# Refining a minibinder against an IS110 family transposase

The starting design is a 90-residue minibinder that lays a short strand alongside a strand of its target, an IS110 family transposase from Actinomycetes.

Target sequence: MEIVYPRVAAIDVHKKQVTVAIRTPGERAGQRRQQVRKLPTYHRSLREMAAWLVEQGVTHVAMEATGIYWKPVFHALSETDAGPLRP

Starting design: GLSLEETLKIIEEALERLREAREASGGESSRAAEEAFRRAARAISEAVYEHRVLPGFVPIINVSGLTVDDMLEIIEHYARRFREVLRAQQ

A model of the two together, with the target as the first chain:
Amino acid sequence: MEIVYPRVAAIDVHKKQVTVAIRTPGERAGQRRQQVRKLPTYHRSLREMAAWLVEQGVTHVAMEATGIYWKPVFHALSETDAGPLRP
Amino acid sequence: GLSLEETLKIIEEALERLREAREASGGESSRAAEEAFRRAARAISEAVYEHRVLPGFVPIINVSGLTVDDMLEIIEHYARRFREVLRAQQ
Repeated sequence: MEIVYPRVAAIDVHKKQVTVAIRTPGERAGQRRQQVRKLPTYHRSLREMAAWLVEQGVTHVAMEATGIYWKPVFHALSETDAGPLRP
Repeated sequence: GLSLEETLKIIEEALERLREAREASGGESSRAAEEAFRRAARAISEAVYEHRVLPGFVPIINVSGLTVDDMLEIIEHYARRFREVLRAQQ
């Protein structure tokens, strides 16, 4: 079975909280590891979430957009994404 | 797969389609705008994976909730990042 993207996150955004699930390769071939965190939708928490995604090597993030609540999450991801490129 | 240059061309074509949709609808989402957004998002996603050029936070957002201005904001962000990557490789 081909995996389209091996290191991905899914984010379920609500007004006051975010649930982020990361799926990454496991220790054995063919295994997947999932990590789930719930965090408040505070700017500081979203920045820490973005840093965690970078630390975990996540390349793709799926988000559900309900109203305007996706915007602070996108901005936090964009701040991390727009940071200095690592030589 | 597509080169980074070919990917950027697809992104810029999508921006042109989104700007046309904004003029036609006054900023409301349409099927044409959603199609342009998804095409650019797919191209960005594939390029990030194949070329490892960004930390790669490609949001796949349910487009029924986005305005054309929202779509433009997202795609313009990635156009800028891809241009930066191409400049750094020269």

Binder residues 56 to 60 form backbone hydrogen bonds with target H60, V61 and M63, while binder F57 nestles among target L53, V54, V61 and L77. The binder's second helix rests against target Y5 and P6, and its third runs from target W70 to A82. All structures and outcomes here are computed, not measured.

Each variant is built on the current lead, initially this design, and compared with it. Mutations always refer to the binder.

## 1. I60->P

Problem: What does I60->P do in the binder's strand?

Solution: Predicted affinity is about the same, so the lead stays. Proline, lacking an amide hydrogen, loses isoleucine's backbone bonds to target V61 and M63, though it touches M63. The contacts do not explain why this costs so little.

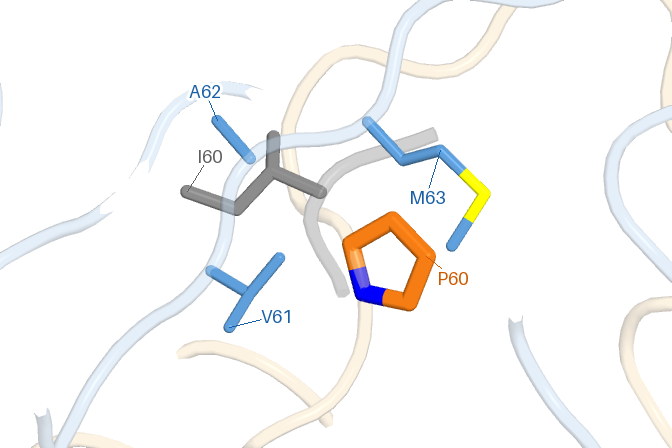
I60->P near target V61, A62 and M63, with the old side chain gray, the new one orange and target residues blue. These views use one predicted model apiece and draw its polar contacts as dashes; a bond that most other predictions lack is treated as absent in the text.

## 2. G56->H

Problem: How does G56->H fare in the loop before the strand?

Solution: The variant is level by the score and is not kept. Histidine trades glycine's backbone bond to target H60 for contact with target T80, apparently an even exchange.

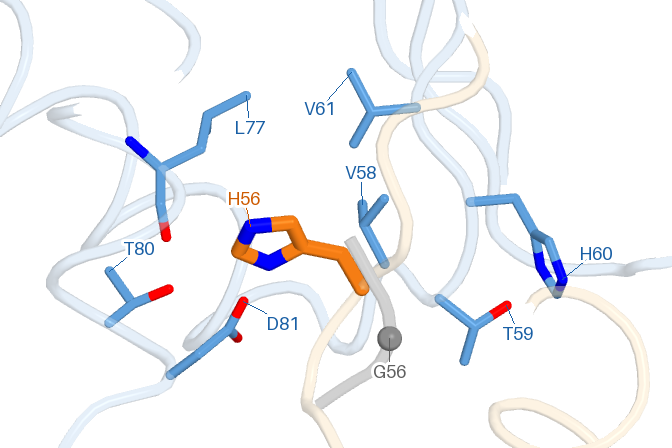
G56->H near target H60 and T80.

## 3. I61->A + N62->D

Problem: What follows from I61->A + N62->D, just past the strand?

Solution: The variant is expected to be a weaker binder and is dropped. Isoleucine lay against target M63 and W70, and asparagine grazed M63 to A65. The variant's placement is uncertain, and neither mutation can be singled out.

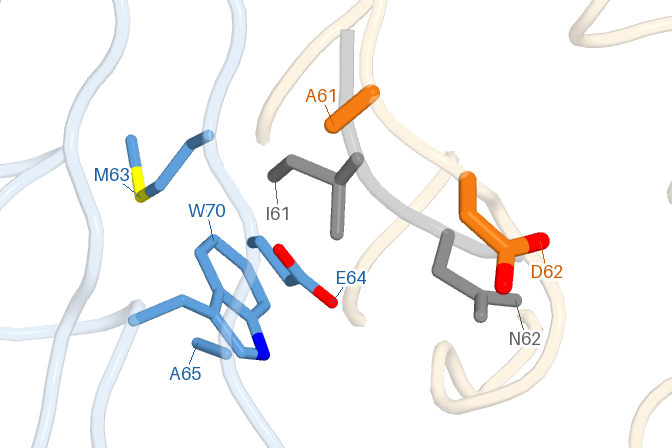
I61->A + N62->D near target M63, E64 and W70.

## 4. E46->K

Problem: Does the charge reversal E46->K matter in the second helix?

Solution: Predicted affinity hardly moves, and the lead stands. Glutamate only brushes target Y5, and lysine brushes I3 and Y5, suggesting a peripheral position.

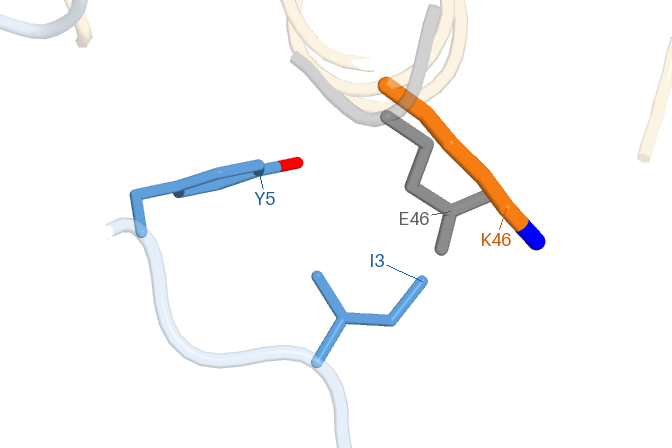
E46->K near target I3 and Y5.

## 5. I74->D

Problem: What happens with I74->D in the third helix?

Solution: It is far inferior by the score and is discarded. Isoleucine sat against target W70 and F74. The variant cannot be placed reliably, but a carboxylate probably suits those aromatic rings poorly.

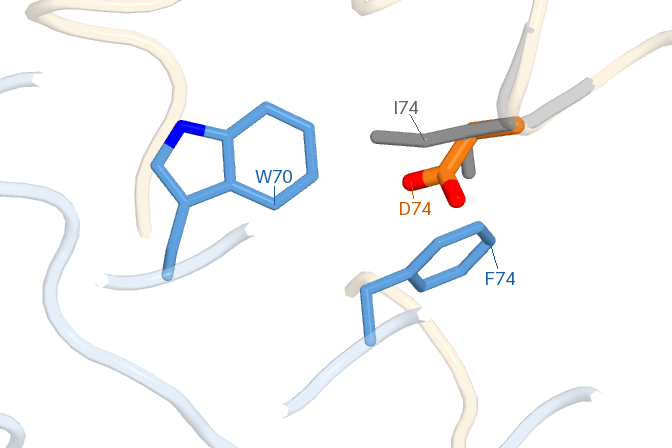
I74->D laid onto the earlier design's pose, near target W70 and F74.

## 6. G56->F

Problem: How does G56->F compare in the loop?

Solution: Predicted affinity is higher, and this becomes the current lead. Glycine's backbone bond to target H60 gives way to a ring touching target V54, T59, V61, L77 and T80. Binder F57 withdraws from much of that pocket and bonds to the target V61 backbone. The greasy pocket seems to suit phenylalanine better than the more polar histidine.

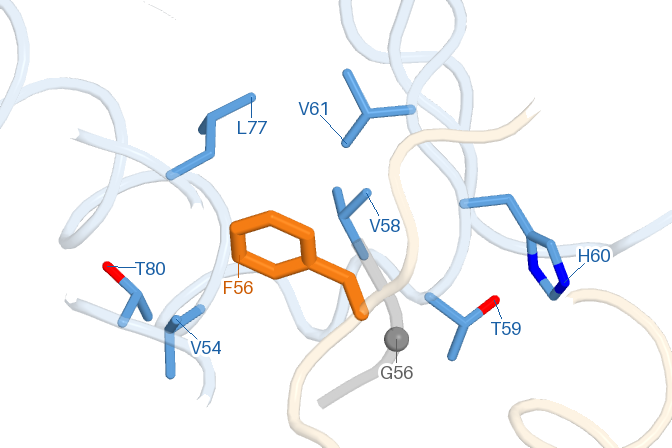
G56->F near target V54, V61, L77 and T80.

## 7. P59->L

Problem: What is the effect of P59->L in the strand?

Solution: The variant is superior by the score and takes over as lead. Proline merely rested against target V61 and A62, whereas leucine forms backbone bonds with V61 and M63. Its amide hydrogen probably completes the strand pairing.

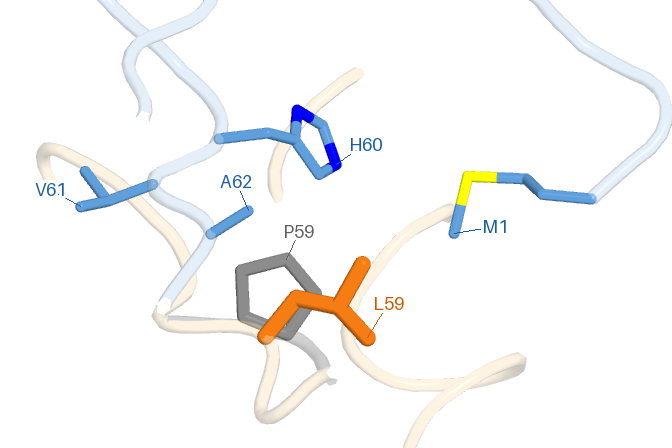
P59->L near target V61 and A62.

## 8. Y49->R + H77->M

Problem: What does Y49->R + H77->M do across two helices?

Solution: Predicted affinity is much lower, so both are left behind. Arginine keeps tyrosine's contact with target Y5 but loses P6 and T59. Methionine reaches target F74 but forfeits histidine's hydrogen bond to target D81. Either loss could matter.

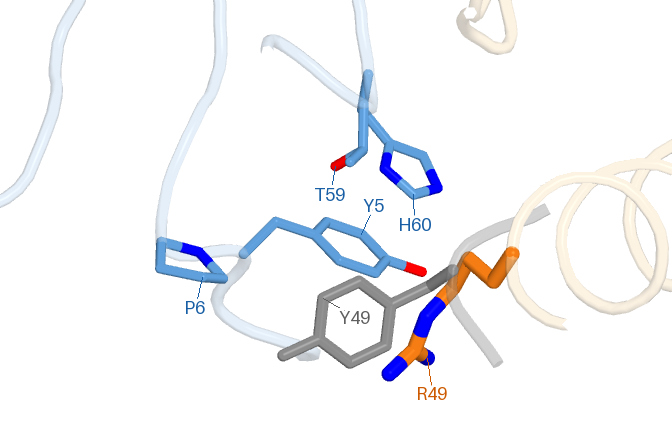
Y49->R near target Y5, P6 and T59.

## 9. S45->Y

Problem: How does S45->Y fare in the second helix?

Solution: It is expected to be a weaker binder, and serine stays. The serine side chain hydrogen-bonds to target Y5 and H60. Tyrosine touches both, plus target M1, but keeps only the bond from its backbone, so bulk apparently cannot replace those polar links.

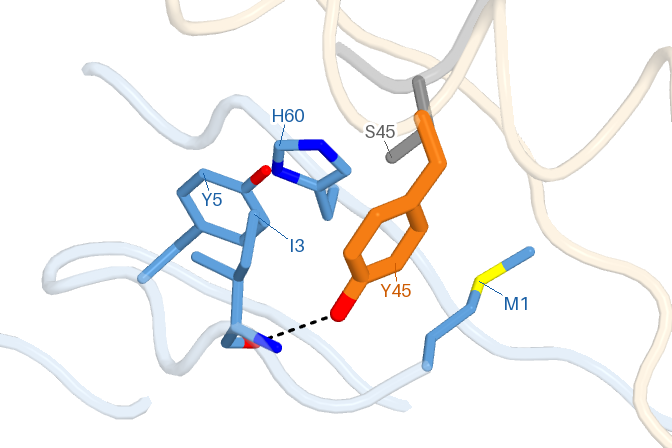
S45->Y near target M1, Y5 and H60.

## 10. H51->Y

Problem: Does H51->Y matter in the same helix?

Solution: The variant is comparable by the score and is not adopted. Neither ring makes lasting contact with the target.

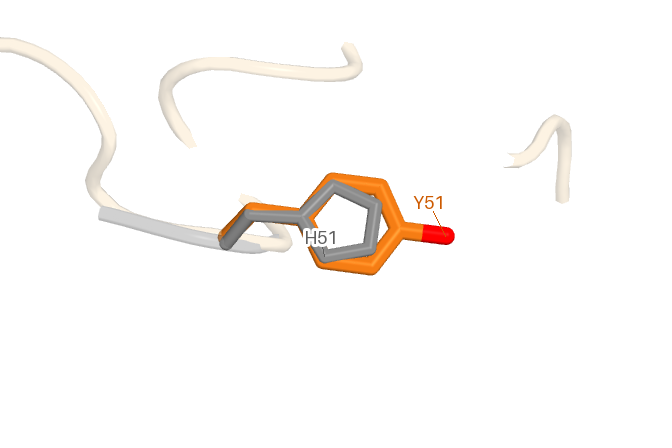
H51->Y, with no target residue close enough to draw.

## 11. A88->L

Problem: What about A88->L, near the binder's end?

Solution: Predicted affinity is essentially unchanged, and alanine remains. It has no regular partner, and leucine only skims target L85.

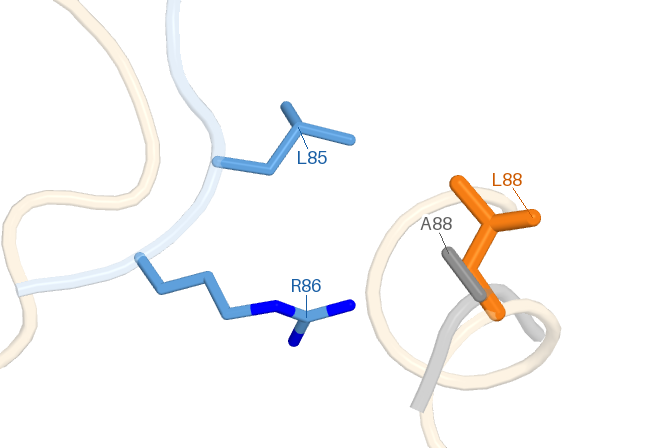
A88->L near target L85 and R86.

## 12. I61->V + Y78->F

Problem: What comes of I61->V + Y78->F?

Solution: The pair is inferior by the score and is set aside. Valine keeps the backbone bond to target M63 but loses packing against it, while either ring at binder position 78 just grazes target F74 and D81. The shorter valine may be responsible, but it is not tested alone.

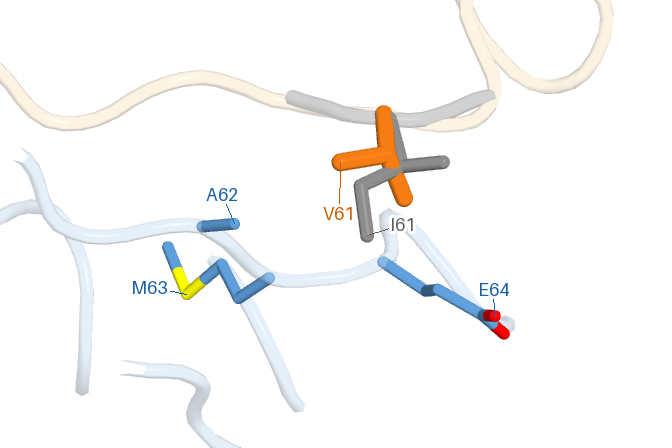
I61->V near target A62, M63 and E64.

## 13. P55->N + I61->R

Problem: How does P55->N + I61->R fare in the loops flanking the strand?

Solution: The variant is expected to be a much stronger binder and becomes the current lead. Where proline only leaned on the target, asparagine hydrogen-bonds to the backbone of target T80, D81 and A82. Arginine keeps isoleucine's contacts with target A62 and E64 and its backbone bond to M63. Binder R81 also gains a salt bridge with target D81. The new polar network plausibly helps, though the two mutations share the credit.

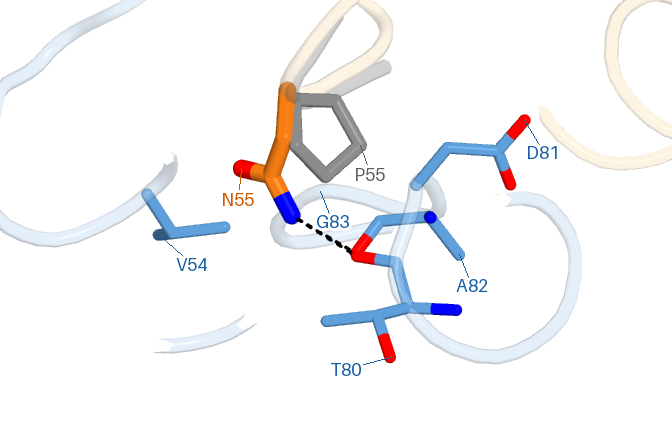
P55->N near target T80, D81 and A82.

## 14. F56->A

Problem: What does F56->A do in the loop?

Solution: Predicted affinity is lower, so phenylalanine stays. Alanine loses target L53, V54 and L77 and scarcely reaches V61, presumably leaving the pocket underfilled.

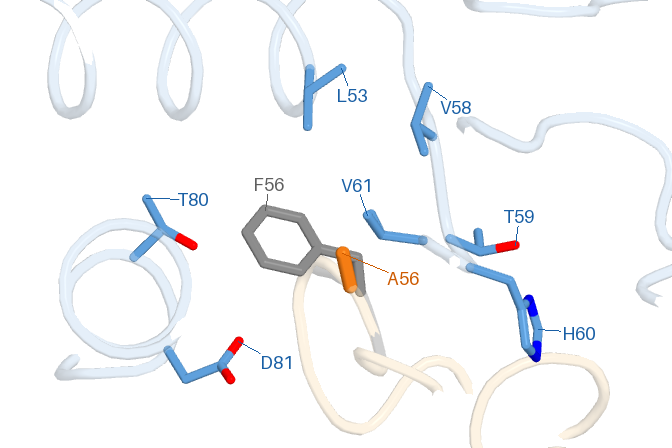
F56->A near target L53, T59 and V61.

## 15. L54->A + F56->Y

Problem: How does L54->A + F56->Y compare?

Solution: It is far inferior by the score and is dropped. Tyrosine still occupies the pocket and adds a hydrogen bond to target T80. However, alanine loosens leucine's contact with target D81, and binder N55 loses its backbone bond there. The loop may be displaced, by either mutation or both.

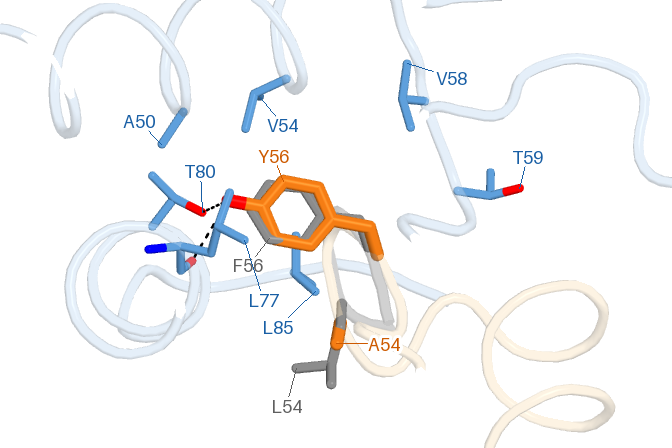
L54->A + F56->Y near target V54, L77 and T80.

## 16. I60->E

Problem: What happens with I60->E in the strand?

Solution: Predicted affinity is much lower, and isoleucine is retained. Glutamate keeps contact with target M63, reaches W70 and bonds to the A65 backbone, but binder N55 loses its bonds to target D81 and A82. A charge probably fits this nonpolar patch poorly.

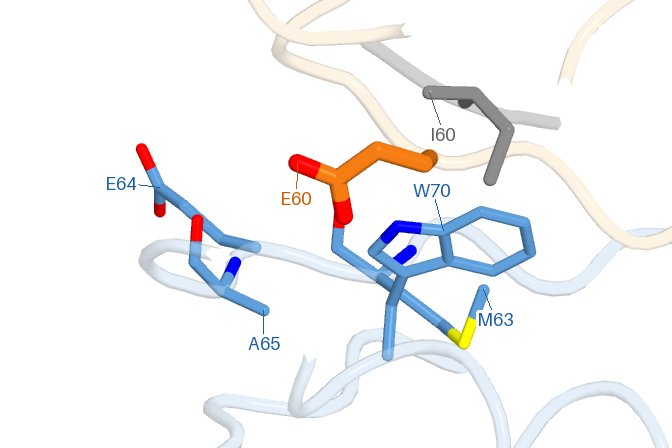
I60->E near target M63, A65 and W70.

## 17. F57->R

Problem: What is the effect of F57->R in the strand?

Solution: The variant is expected to be a far weaker binder and is not kept. Backbone bonds to target T59 and V61 survive, but the ring's contact with target H60 disappears, as do side-chain bonds from binder S45 to target Y5 and H60. Phenylalanine may hold this corner together.

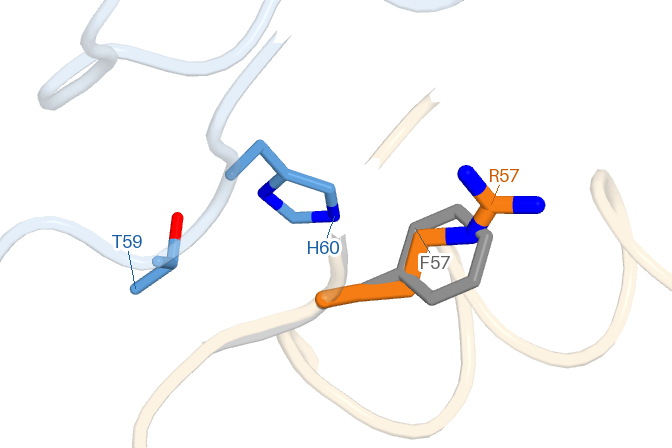
F57->R near target T59 and H60.

## 18. I60->V + E73->D

Problem: What follows from the shorter side chains of I60->V + E73->D?

Solution: The result is about even by the score, and the lead is unchanged. Valine exchanges target M63 for A65, W70 and F74, while aspartate loses glutamate's hydrogen bond to target H75. The effects may be small or may cancel.

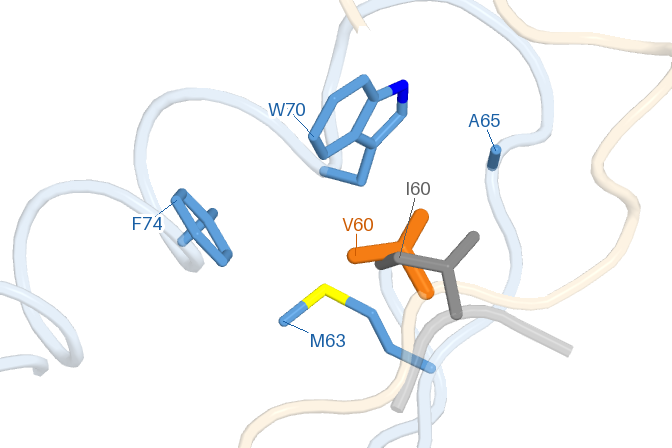
I60->V near target M63, A65, W70 and F74.

## 19. N55->L

Problem: How does N55->L fare in the loop?

Solution: Predicted affinity is much lower, so asparagine stays. Leucine touches target V54, T80 and D81 but loses the bonds to the T80 and A82 backbone, and binder H77 loses its bond to target D81. This suggests that the polar amide matters here.

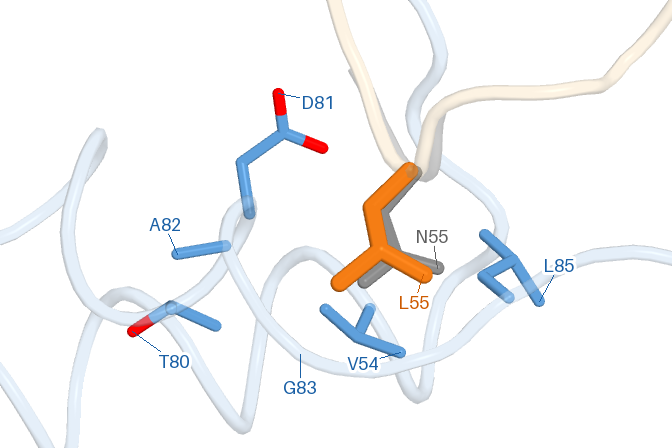
N55->L near target T80, D81 and A82.

## What this target wants from a binder

The best design carries P55->N + G56->F + P59->L + I61->R. It is far superior to the start by the score, with a confidently predicted interface.

Final design: GLSLEETLKIIEEALERLREAREASGGESSRAAEEAFRRAARAISEAVYEHRVLNFFVLIRNVSGLTVDDMLEIIEHYARRFREVLRAQQ

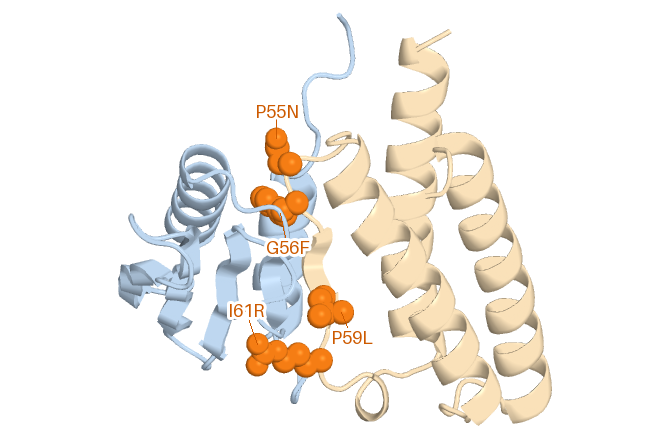
The final complex, with the target pale blue, the binder pale orange and side chains that differ from the start as orange spheres.

The predictions favor a binder strand paired with target T59 to M63, with a backbone hydrogen-bond donor at binder position 59. Just before it, they favor F56 filling the pocket of target L53, V54, V61 and L77, and N55 bonding to the backbone of target T80 to A82. Binder R61 is supported only in combination with N55.

They also favor keeping binder F57 against target H60, a small hydrogen-bonding serine at 45, and nonpolar side chains at 60 and 74, near target M63, W70 and F74. Binder L54, Y49 and H77 look worth retaining, though each is changed only in a pair. Positions 46, 51 and 88 make little difference with the substitutions tried.

The modelled results argue against acidic residues at binder positions 60 and 74, arginine at 57, a bulky ring at 45, a tiny side chain at 56 and a purely nonpolar one at 55.